# Reworking a two-helix minibinder against a DUF1842 domain: a round-by-round notebook

The target was a DUF1842 domain-containing protein from Betaproteobacteria; DUF marks a domain of unknown function. The binder was a 70-residue minibinder.

Target sequence: MAAHTASASFTDAIYAISASLPATYDAAGYGATAMTYTTIGSVESFMAYGSKRNINKFSPIKGAVEKTKGAPDYGDGDLVVADIPADAGQIILAAAELSPNHYSMKITYSDGEVHYLDVIVAGWQMSSGKEGDTMKRTANLGICKKPVIVAAP

Starting binder sequence: GPEEIVLKILDAQRRALERQLRQALRALDSSDSSSDRSEALGMIRNLRKQLERMRSAMAAAREYLRRRRS

Modelled complex:
Amino acid sequence: MAAHTASASFTDAIYAISASLPATYDAAGYGATAMTYTTIGSVESFMAYGSKRNINKFSPIKGAVEKTKGAPDYGDGDLVVADIPADAGQIILAAAELSPNHYSMKITYSDGEVHYLDVIVAGWQMSSGKEGDTMKRTANLGICKKPVIVAAP
Amino acid sequence: GPEEIVLKILDAQRRALERQLRQALRALDSSDSSSDRSEALGMIRNLRKQLERMRSAMAAAREYLRRRRS
């Protein structure tokens, strides 16, 4: 697999999905053979993810605005694919939208770094585009646990 | 059809989990210590959870494919 001489690009990444949850939420659990990941074909874009905390604000009658940190939120957003109805990964993704269960994702970046995500799939929408555009599907994802990052070998 | 490949993938994973569950049940049946029995029971609980999730995932995939055909 060819690598660029600059920073890794998520457009070159391999995105895969599993209906299984890891026995432990770390590299060993997510990487276990039983996790059987199915590649999601033709991914065009993937959401931002990672740790973020809301800032809660309180405005007393006197004095400056007081601020506290909220709970961590690991992100929600979109995964966009070119629509391939026969793609096994896209079918699992679409099926995940019909399920209340969490699924697991494995993202392998071009430099070999791997990110594991605990996700819920809250949408499977046909993207309307201009006439003549390639048909696309959008999965709305919620990242439910801190991403697990495994450094490149 | 080619879309049913996903059901074969999920079914293969389900069968592998069932084999692991049978192995854990045999380990429980042959255990000599409370430590060995506790470990086997933990594996059985986890495997049963994973099987329920796999059955649910297969049902969701079947429903999606059914909706696409209608």

All the complexes were modelled on a computer, and every verdict on binding was drawn from those models, not from laboratory measurement.

The site centred on a target helix with an oily face: Ala88, Ile91, Ile92, Ala94, Ala95 and Leu98. Around it lay loops carrying Ala19 to Ala23, Thr33 to Thr38, Pro85, Ala86 and Asn101, plus Tyr103 and Trp124 on strands.

The binder met this surface with two helices. On helix 1, Glu3 and Val6 lay against the target's Ile91, and Gln13 met Thr36. On helix 2, Arg53, Met54 and Ser56 faced the loops around Ala19, Leu21 and Asn101. Further along, Ala60, Glu63, Tyr64 and Leu65 covered the target helix, and Arg68 reached Pro85. Each round tested one or two swaps on the baseline, meaning the best design so far.

## 1. Y64R

Tyr64, on binder helix 2, nestled against the target's Ile91, Ala94 and Trp124 and hydrogen-bonded to Trp124. The swap put a long, positively charged side chain there.

Y64R was predicted to be very harmful, and the baseline stayed as it was. The model gave no trustworthy placement for Arg64, so there were no new contacts to read. A likely reason is that a charge suits this oily patch poorly.

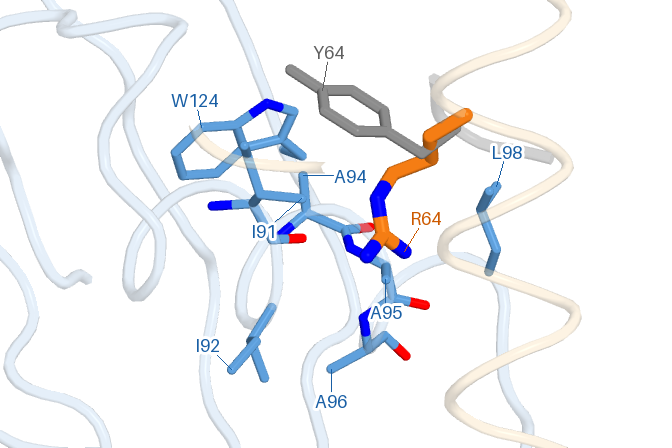
Y64R laid onto the earlier design's pose, with the old side chain in gray, the new one in orange and target residues including Ile91, Ala94 and Trp124 in blue. Throughout, dashed lines are the polar contacts of just the one model drawn; only those that persist from model to model count as bonds in the text.

## 2. R53H + A57Y

Both swaps sat on helix 2. Arg53 lay against the target's Leu21 and Asn101; Ala57, one helical turn on, only brushed Ala19 and Tyr103. Histidine shortened the first side chain, while tyrosine greatly enlarged the second.

The pair heavily underperformed the baseline in silico and was dropped. Neither new residue had a reliable modelled position. Crowding by Tyr57 is a possible cause, but the round could not separate the two swaps.

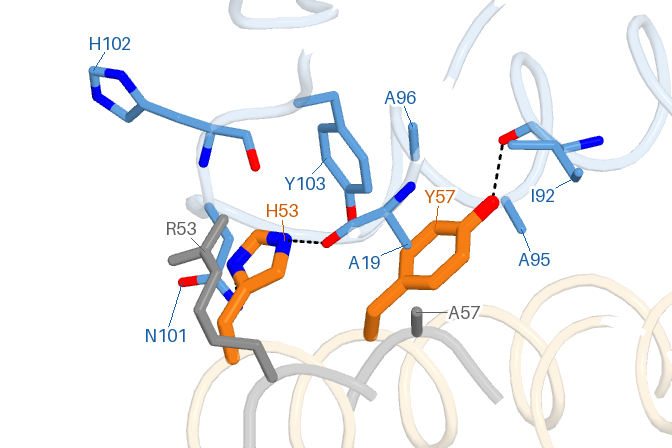
R53H and A57Y, shown with target residues including Ala19, Asn101 and Tyr103.

## 3. E3N

Glu3, near the start of helix 1, rested against the target's Ile91. Asparagine is shorter and uncharged.

E3N was predicted to be harmless, with binding about level with the baseline, which was kept. Asn3 made only a light touch on Ile91, while the backbone of the binder's Arg53 picked up a hydrogen bond to the target's Asn101. Glutamate's charge probably added little beside an oily isoleucine.

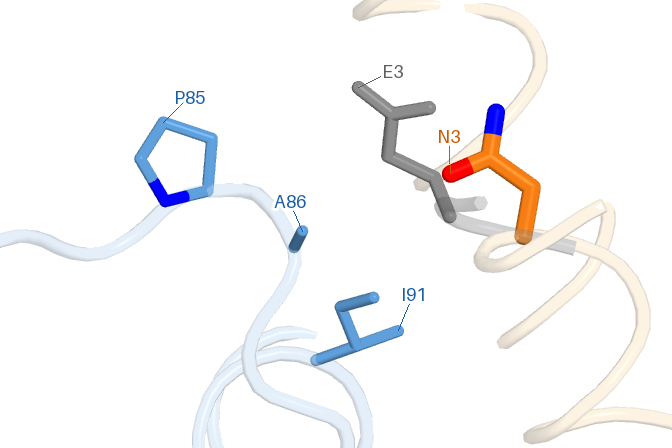
E3N, shown with target residues Pro85, Ala86 and Ile91.

## 4. Y64A

This round returned to Tyr64, which still met the target's Ile91, Ala94 and Trp124 in the baseline. Alanine is oily enough for the patch but removes nearly all of the side chain.

Y64A was expected to be a far weaker binder, and the baseline stood. Again the model offered no dependable placement. Y64R and Y64A had in common the loss of the aromatic ring, so the ring itself probably mattered here.

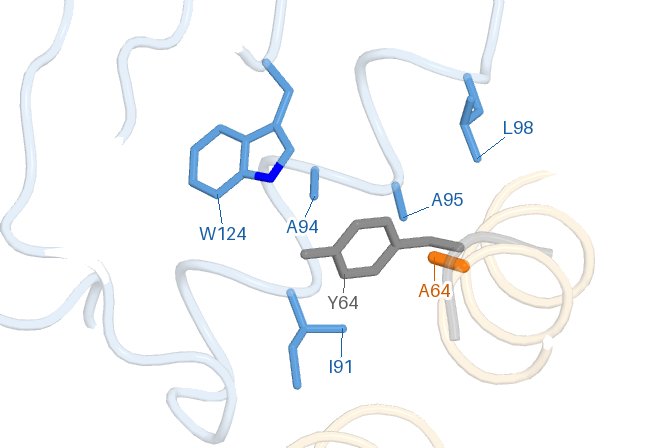
Y64A laid onto the earlier design's pose, with target residues including Ile91, Ala94 and Trp124.

## 5. M54P

Met54, on helix 2, packed against the target's Ala19 in the loop beside the main helix. The swap introduced proline, a residue that fits poorly inside a helix.

Predicted binding was far weaker, so methionine stayed. No credible pose emerged for Pro54. The likeliest explanation is disruption of the binder's own helix rather than a poor match to Ala19.

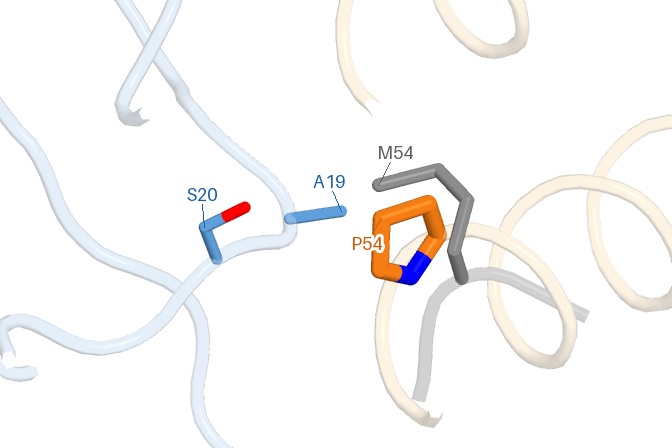
M54P, shown with target residues Ala19 and Ser20.

## 6. R67K

Arg67, near the end of helix 2, made slight contact with the target's Leu98. Lysine kept the positive charge and much of the length.

R67K was predicted to be harmless, neither gaining nor losing noticeably, and the baseline was retained. Lys67 touched Leu98 just as lightly. The binder's Tyr64 lost both its packing and its hydrogen bond to the target's Trp124, yet the prediction held level, which hints that those contacts were not decisive.

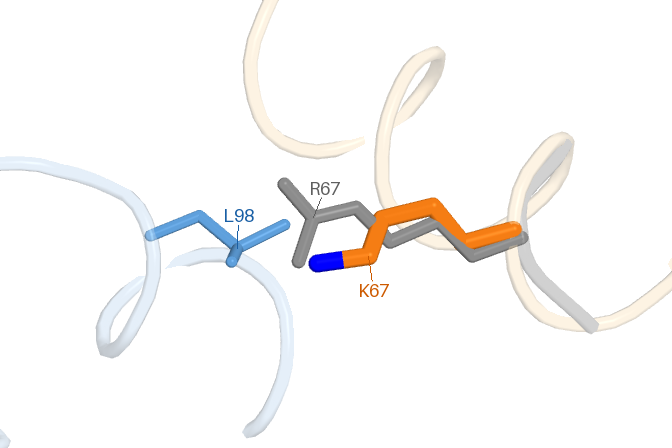
R67K, shown with target residue Leu98.

## 7. E3I + A60V

Glu3 packed on the target's Ile91 from helix 1, and Ala60 sat against Ala95 from helix 2. Both replacements were oily and branched; the one at position 60 was also larger than the original.

Together they were predicted to be very harmful, and neither was carried forward. The model settled on no reliable position for either side chain. Ala60 may have had little room to grow, but the pairing left the blame undivided.

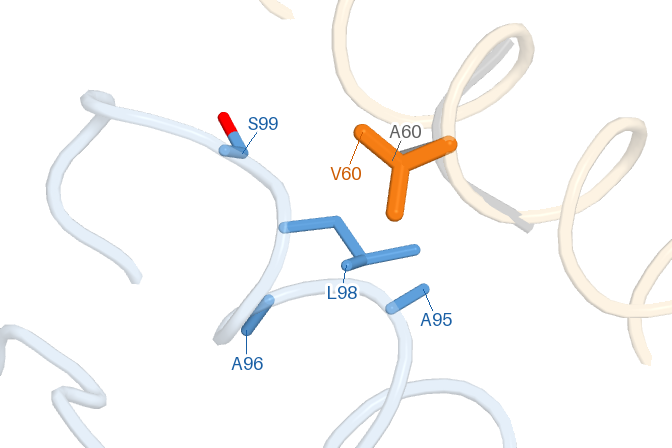
A60V laid onto the earlier design's pose, with target residues Ala95, Ala96, Leu98 and Ser99.

## 8. A61V

Ala61, next along helix 2, barely met the target's Ala95. Valine offered a modest increase in oily surface.

A61V outperformed the baseline in silico and became the new baseline. Val61 now packed against Ala95, and the binder's Tyr64 also came to rest on that residue. A slightly larger apolar side chain probably covered the target's oily helix better.

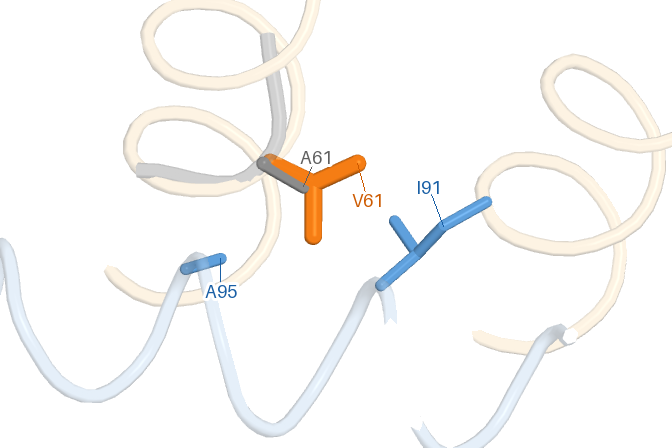
A61V, shown with target residues Ile91 and Ala95.

## 9. Q13D

With Val61 in place, the next swap fell on helix 1. Gln13 packed on the target's Thr36, a polar loop residue. Aspartate is shorter and negatively charged.

Q13D was predicted to bind much more weakly, and Gln13 was kept. Asp13 did form a hydrogen bond to Thr36, and the binder's Met54 packed on Ala19 and Ser20. The backbone of Arg53 gained a hydrogen bond to the target's Asn101, while Ser56 lost its own to that residue. These contacts do not account for so large a drop.

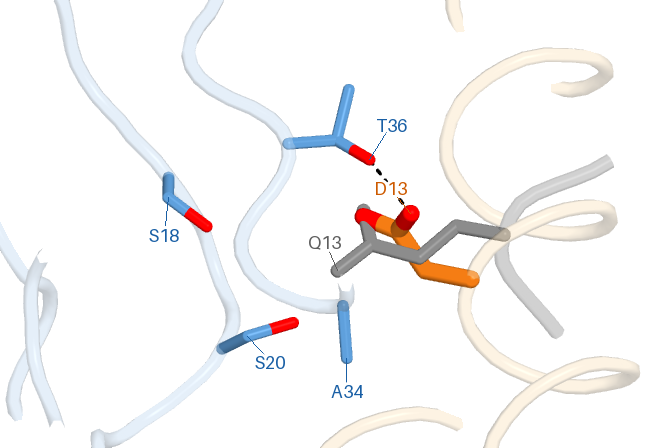
Q13D, shown with target residues Ser18, Ser20, Ala34 and Thr36.

## 10. R68S

Arg68, near the end of helix 2, packed on the target's Pro85 and used its side chain to hydrogen-bond to that residue's backbone. Serine is polar but much shorter.

R68S heavily underperformed in silico, leaving the baseline unchanged. Ser68 had no lasting contact with the target. The side chain of Arg53 gained a hydrogen bond to the backbone of Ala19, evidently without making up the loss. Serine was probably too short to reach Pro85.

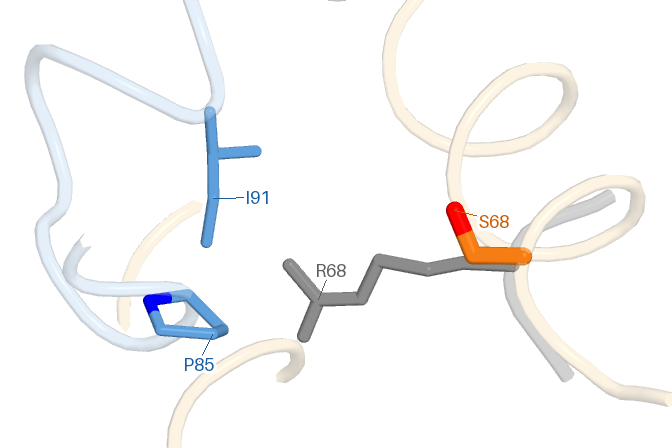
R68S, shown with target residues Pro85 and Ile91.

## 11. A57F

Ala57 returned, this time by itself. It made only faint contact with the target's Ala19 and Tyr103, and phenylalanine would add a large aromatic ring.

A57F was expected to be a much weaker binder and was not kept. Yet Phe57 packed on the target's Ala19, Ile92, Ala95, Ala96 and Tyr103, and Glu3, Gln13 and Arg53 gained contacts too. Against that, Ser56 lost its hydrogen bond to Asn101, Ala60 its packing on Ala95, and Glu63 its packing on Leu98. The bulky ring may have displaced its neighbours.

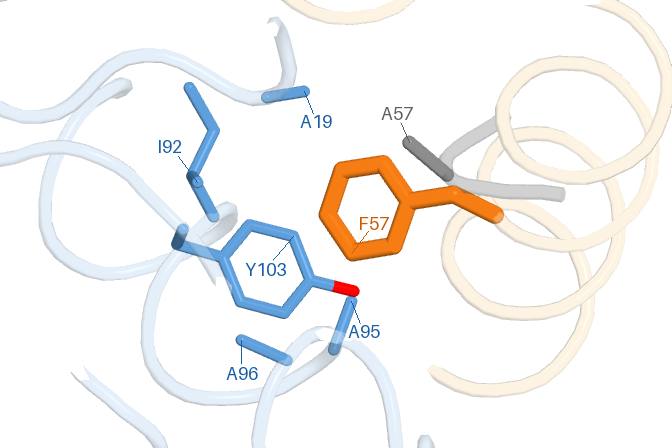
A57F, shown with target residues Ala19, Ile92, Ala95, Ala96 and Tyr103.

## 12. L65V + R67E

Leu65 lightly touched the target's Ile91, and Arg67 did the same to Leu98. Valine trimmed the first; glutamate reversed the charge of the second.

The pair was predicted to be very harmful, so the baseline stayed. Val65 lost steady contact, whereas Glu67 packed on Leu98 and the binder's Pro2 packed on Ile91. Valine's shorter reach may have cost something, but the charge reversal could equally have contributed.

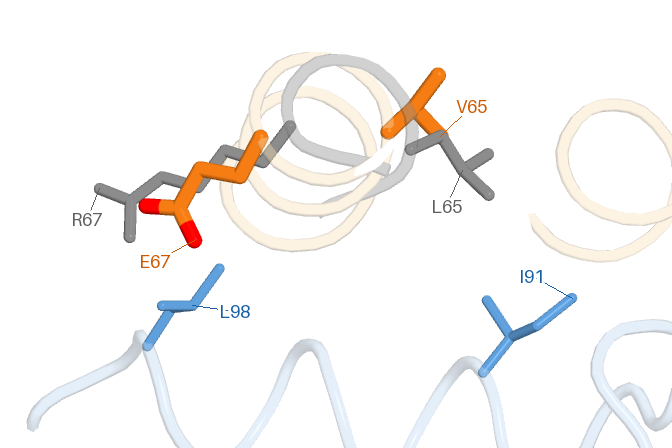
L65V and R67E, shown with target residues Ile91 and Leu98.

## 13. R68V

Arg68 still held the target's Pro85 through packing and a side-chain hydrogen bond to its backbone. Valine is oily, but short and unable to form such a bond through its side chain.

Predicted binding was weaker, plainly though not drastically, and arginine remained. Val68 found no stable partner on the target. As with serine, lost reach is a reasonable explanation; the contacts do not show why valine fared less badly.

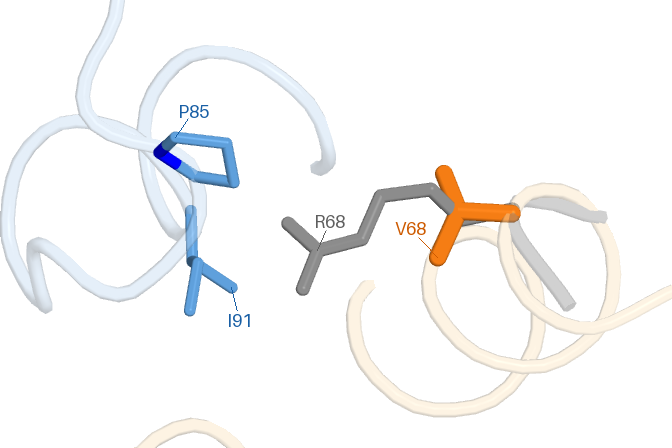
R68V, shown with target residues Pro85 and Ile91.

## 14. A60R

Ala60, whose small side chain packed on the target's Ala95, was swapped for long, charged arginine.

A60R was predicted to bind far more weakly, and alanine was kept. Arg60 merely grazed Leu98 and Ser99, and the binder's Ser56 lost its hydrogen bond to Asn101. The larger side chain probably could not fit where alanine had sat close to Ala95.

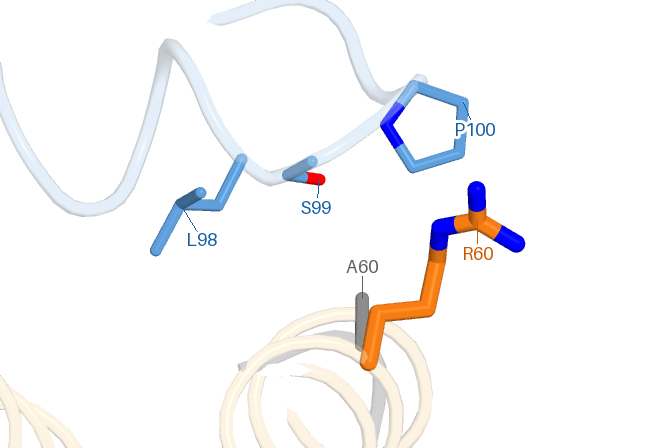
A60R, with the old binder laid onto the new pose and target residues Leu98, Ser99 and Pro100.

## 15. M54W

In the current baseline, Met54 made light contact with the target's Ala19 and Ser20. Tryptophan brought a wide aromatic ring to the same helix 2 position.

M54W underperformed in silico by a clear margin and was set aside. Trp54 kept no firm hold on the target. Its bulk was probably awkward beside these small loop residues.

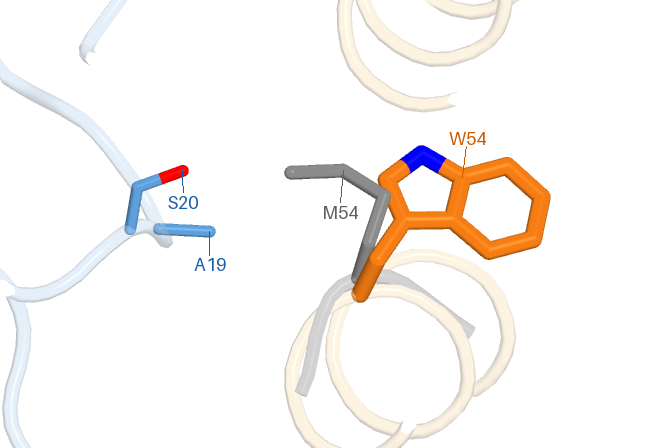
M54W, shown with target residues Ala19 and Ser20.

## 16. E3I + A57I

Glu3 grazed the target's Ile91, and Ala57 grazed Ala19 and Tyr103. Isoleucine made both positions oily and enlarged the second.

The two swaps together were predicted to be very harmful, and neither advanced. Ile3 still only grazed Ile91. Ile57 packed on Ala19, Asn101 and Tyr103, but the binder's Gln13 lost Thr36, and Gln50 lost its side-chain hydrogen bond to the backbone of Leu21. Added bulk at position 57 may again have disturbed its surroundings, though E3I could have played a part.

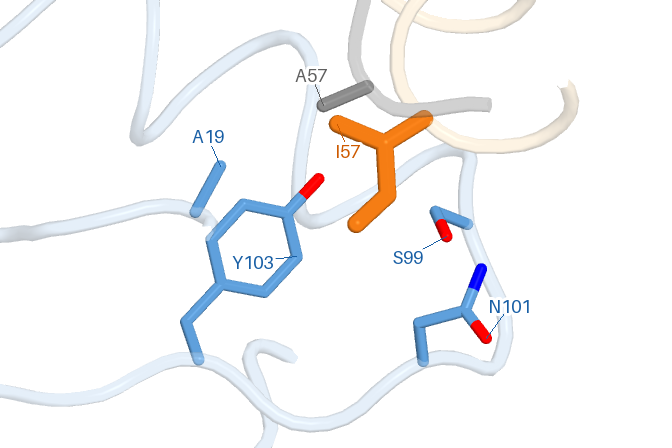
A57I, shown with target residues Ala19, Ser99, Asn101 and Tyr103.

## 17. R53L

Arg53 packed on the target's Leu21. Leucine traded its charge for a compact, oily side chain.

R53L was expected to be a stronger binder and joined A61V in the baseline. Leu53 packed on both Leu21 and Asn101. Elsewhere, the binder's Leu17 packed on Ala34, and Gln50 hydrogen-bonded to Ser20. An uncharged, oily side chain probably matched Leu21 better.

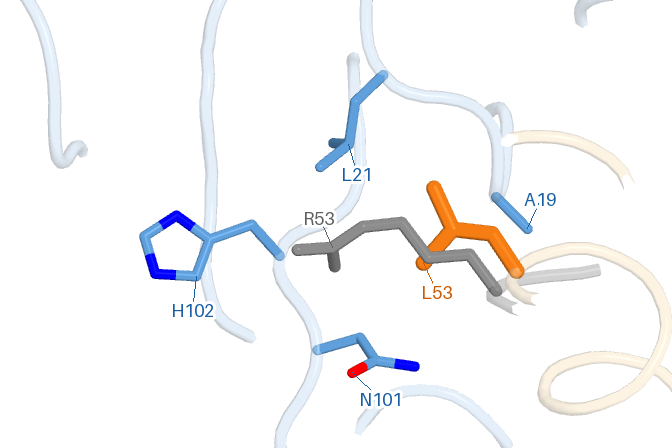
R53L, shown with target residues Ala19, Leu21, Asn101 and His102.

## 18. Q13D + Q50N

Gln13 packed on the target's Thr36. On helix 2, Gln50 packed on Ser20 and hydrogen-bonded both to it and to the backbone of Leu21. Both replacements were shorter; only aspartate added a charge.

Predicted binding was stronger, and both swaps entered the baseline beside A61V and R53L. Asp13 packed on and hydrogen-bonded to Thr36. Asn50 kept its packing on Ser20 and its bond to Leu21's backbone. The binder's Gln20 now packed on Ala34, and Asn46 hydrogen-bonded to Leu21's backbone. Q13D had failed alone in an earlier baseline, so its effect seemed to depend on context; whether Asn50 or Leu53 made the difference was not isolated.

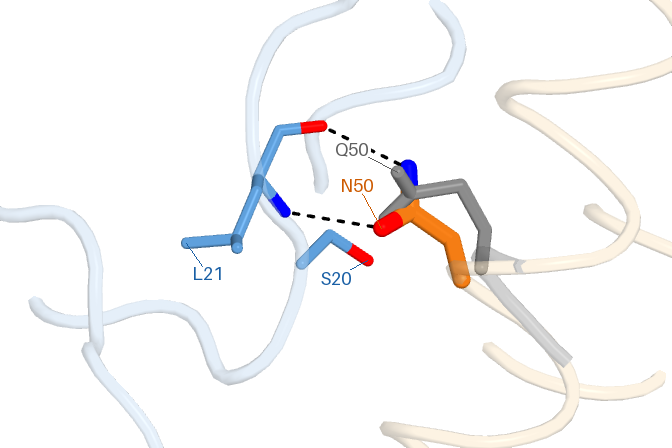
Q50N, shown with target residues Ser20 and Leu21.

## 19. E3F + Q20E

Glu3 brushed the target's Pro85, Ala86 and Ile91. Gln20, farther along helix 1, packed on Ala34 and hydrogen-bonded to its backbone through the side chain. Phenylalanine added an oily ring, and glutamate a negative charge.

The pair was predicted to bind much more weakly and was rejected. Phe3 touched only Ile91, and Glu20 kept its packing but lost the hydrogen bond. The binder's Asn46, Val61 and Tyr64 each gave up a contact too. The lost bond at position 20 may have mattered, but the swaps were not separated.

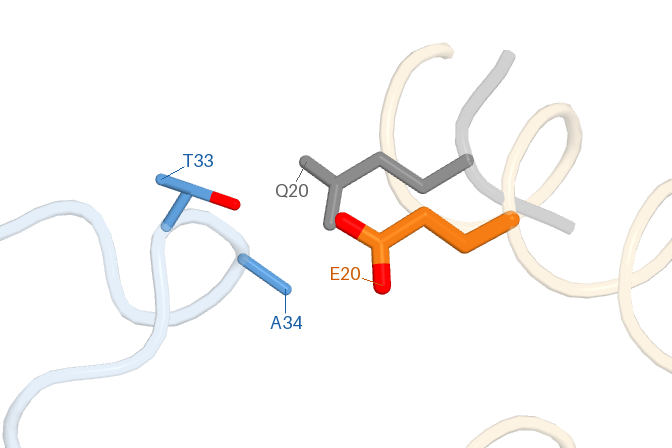
Q20E, shown with target residues Thr33 and Ala34.

## The best design

The overall best was the baseline from round 18, carrying Q13D, Q50N, R53L and A61V. It was predicted to bind much more tightly than the starting design, with a confidently modelled interface.

Final binder sequence: GPEEIVLKILDADRRALERQLRQALRALDSSDSSSDRSEALGMIRNLRKNLELMRSAMAAVREYLRRRRS

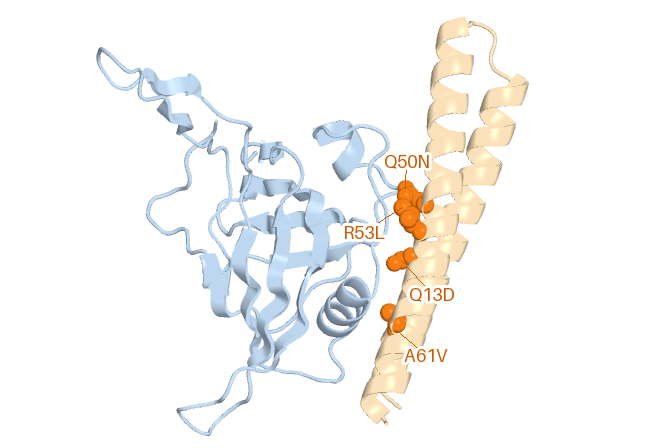
The whole final complex, with the target in pale blue, the binder in pale orange and the side chains that differ from the start as orange spheres.

## What this target wants from a binder

The predictions favor an oily centre on helix 2. Val61, Tyr64 and Leu65 covered the target's Ile91 and its neighbours, with Val6 helping from helix 1. Position 64 favored an aromatic side chain: arginine and alanine both failed badly. Position 61 gained from valine's modest size.

Small residues were favored where the helices ran close. Ala57 did not tolerate phenylalanine, and its tyrosine and isoleucine versions also failed, though in pairs. Ala60 did not tolerate arginine; valine there failed only alongside E3I. More contact did not guarantee a better prediction, as A57F showed.

Around the rim, the predictions favored matching each loop. Leucine at 53 suited Leu21, while polar Asn46 and Asn50 reached that residue's backbone. Gln20 met Ala34, and Ser56, never varied, met Asn101. Asp13 suited Thr36 only in the later setting. Arg68 was worth keeping for Pro85, since serine and valine both lost it. At Met54, proline and tryptophan are best avoided.

The edges were more forgiving: E3N and R67K changed little. Oily swaps at position 3 and the charge reversal at 67 appeared only in failed pairs, so their own effects remain open.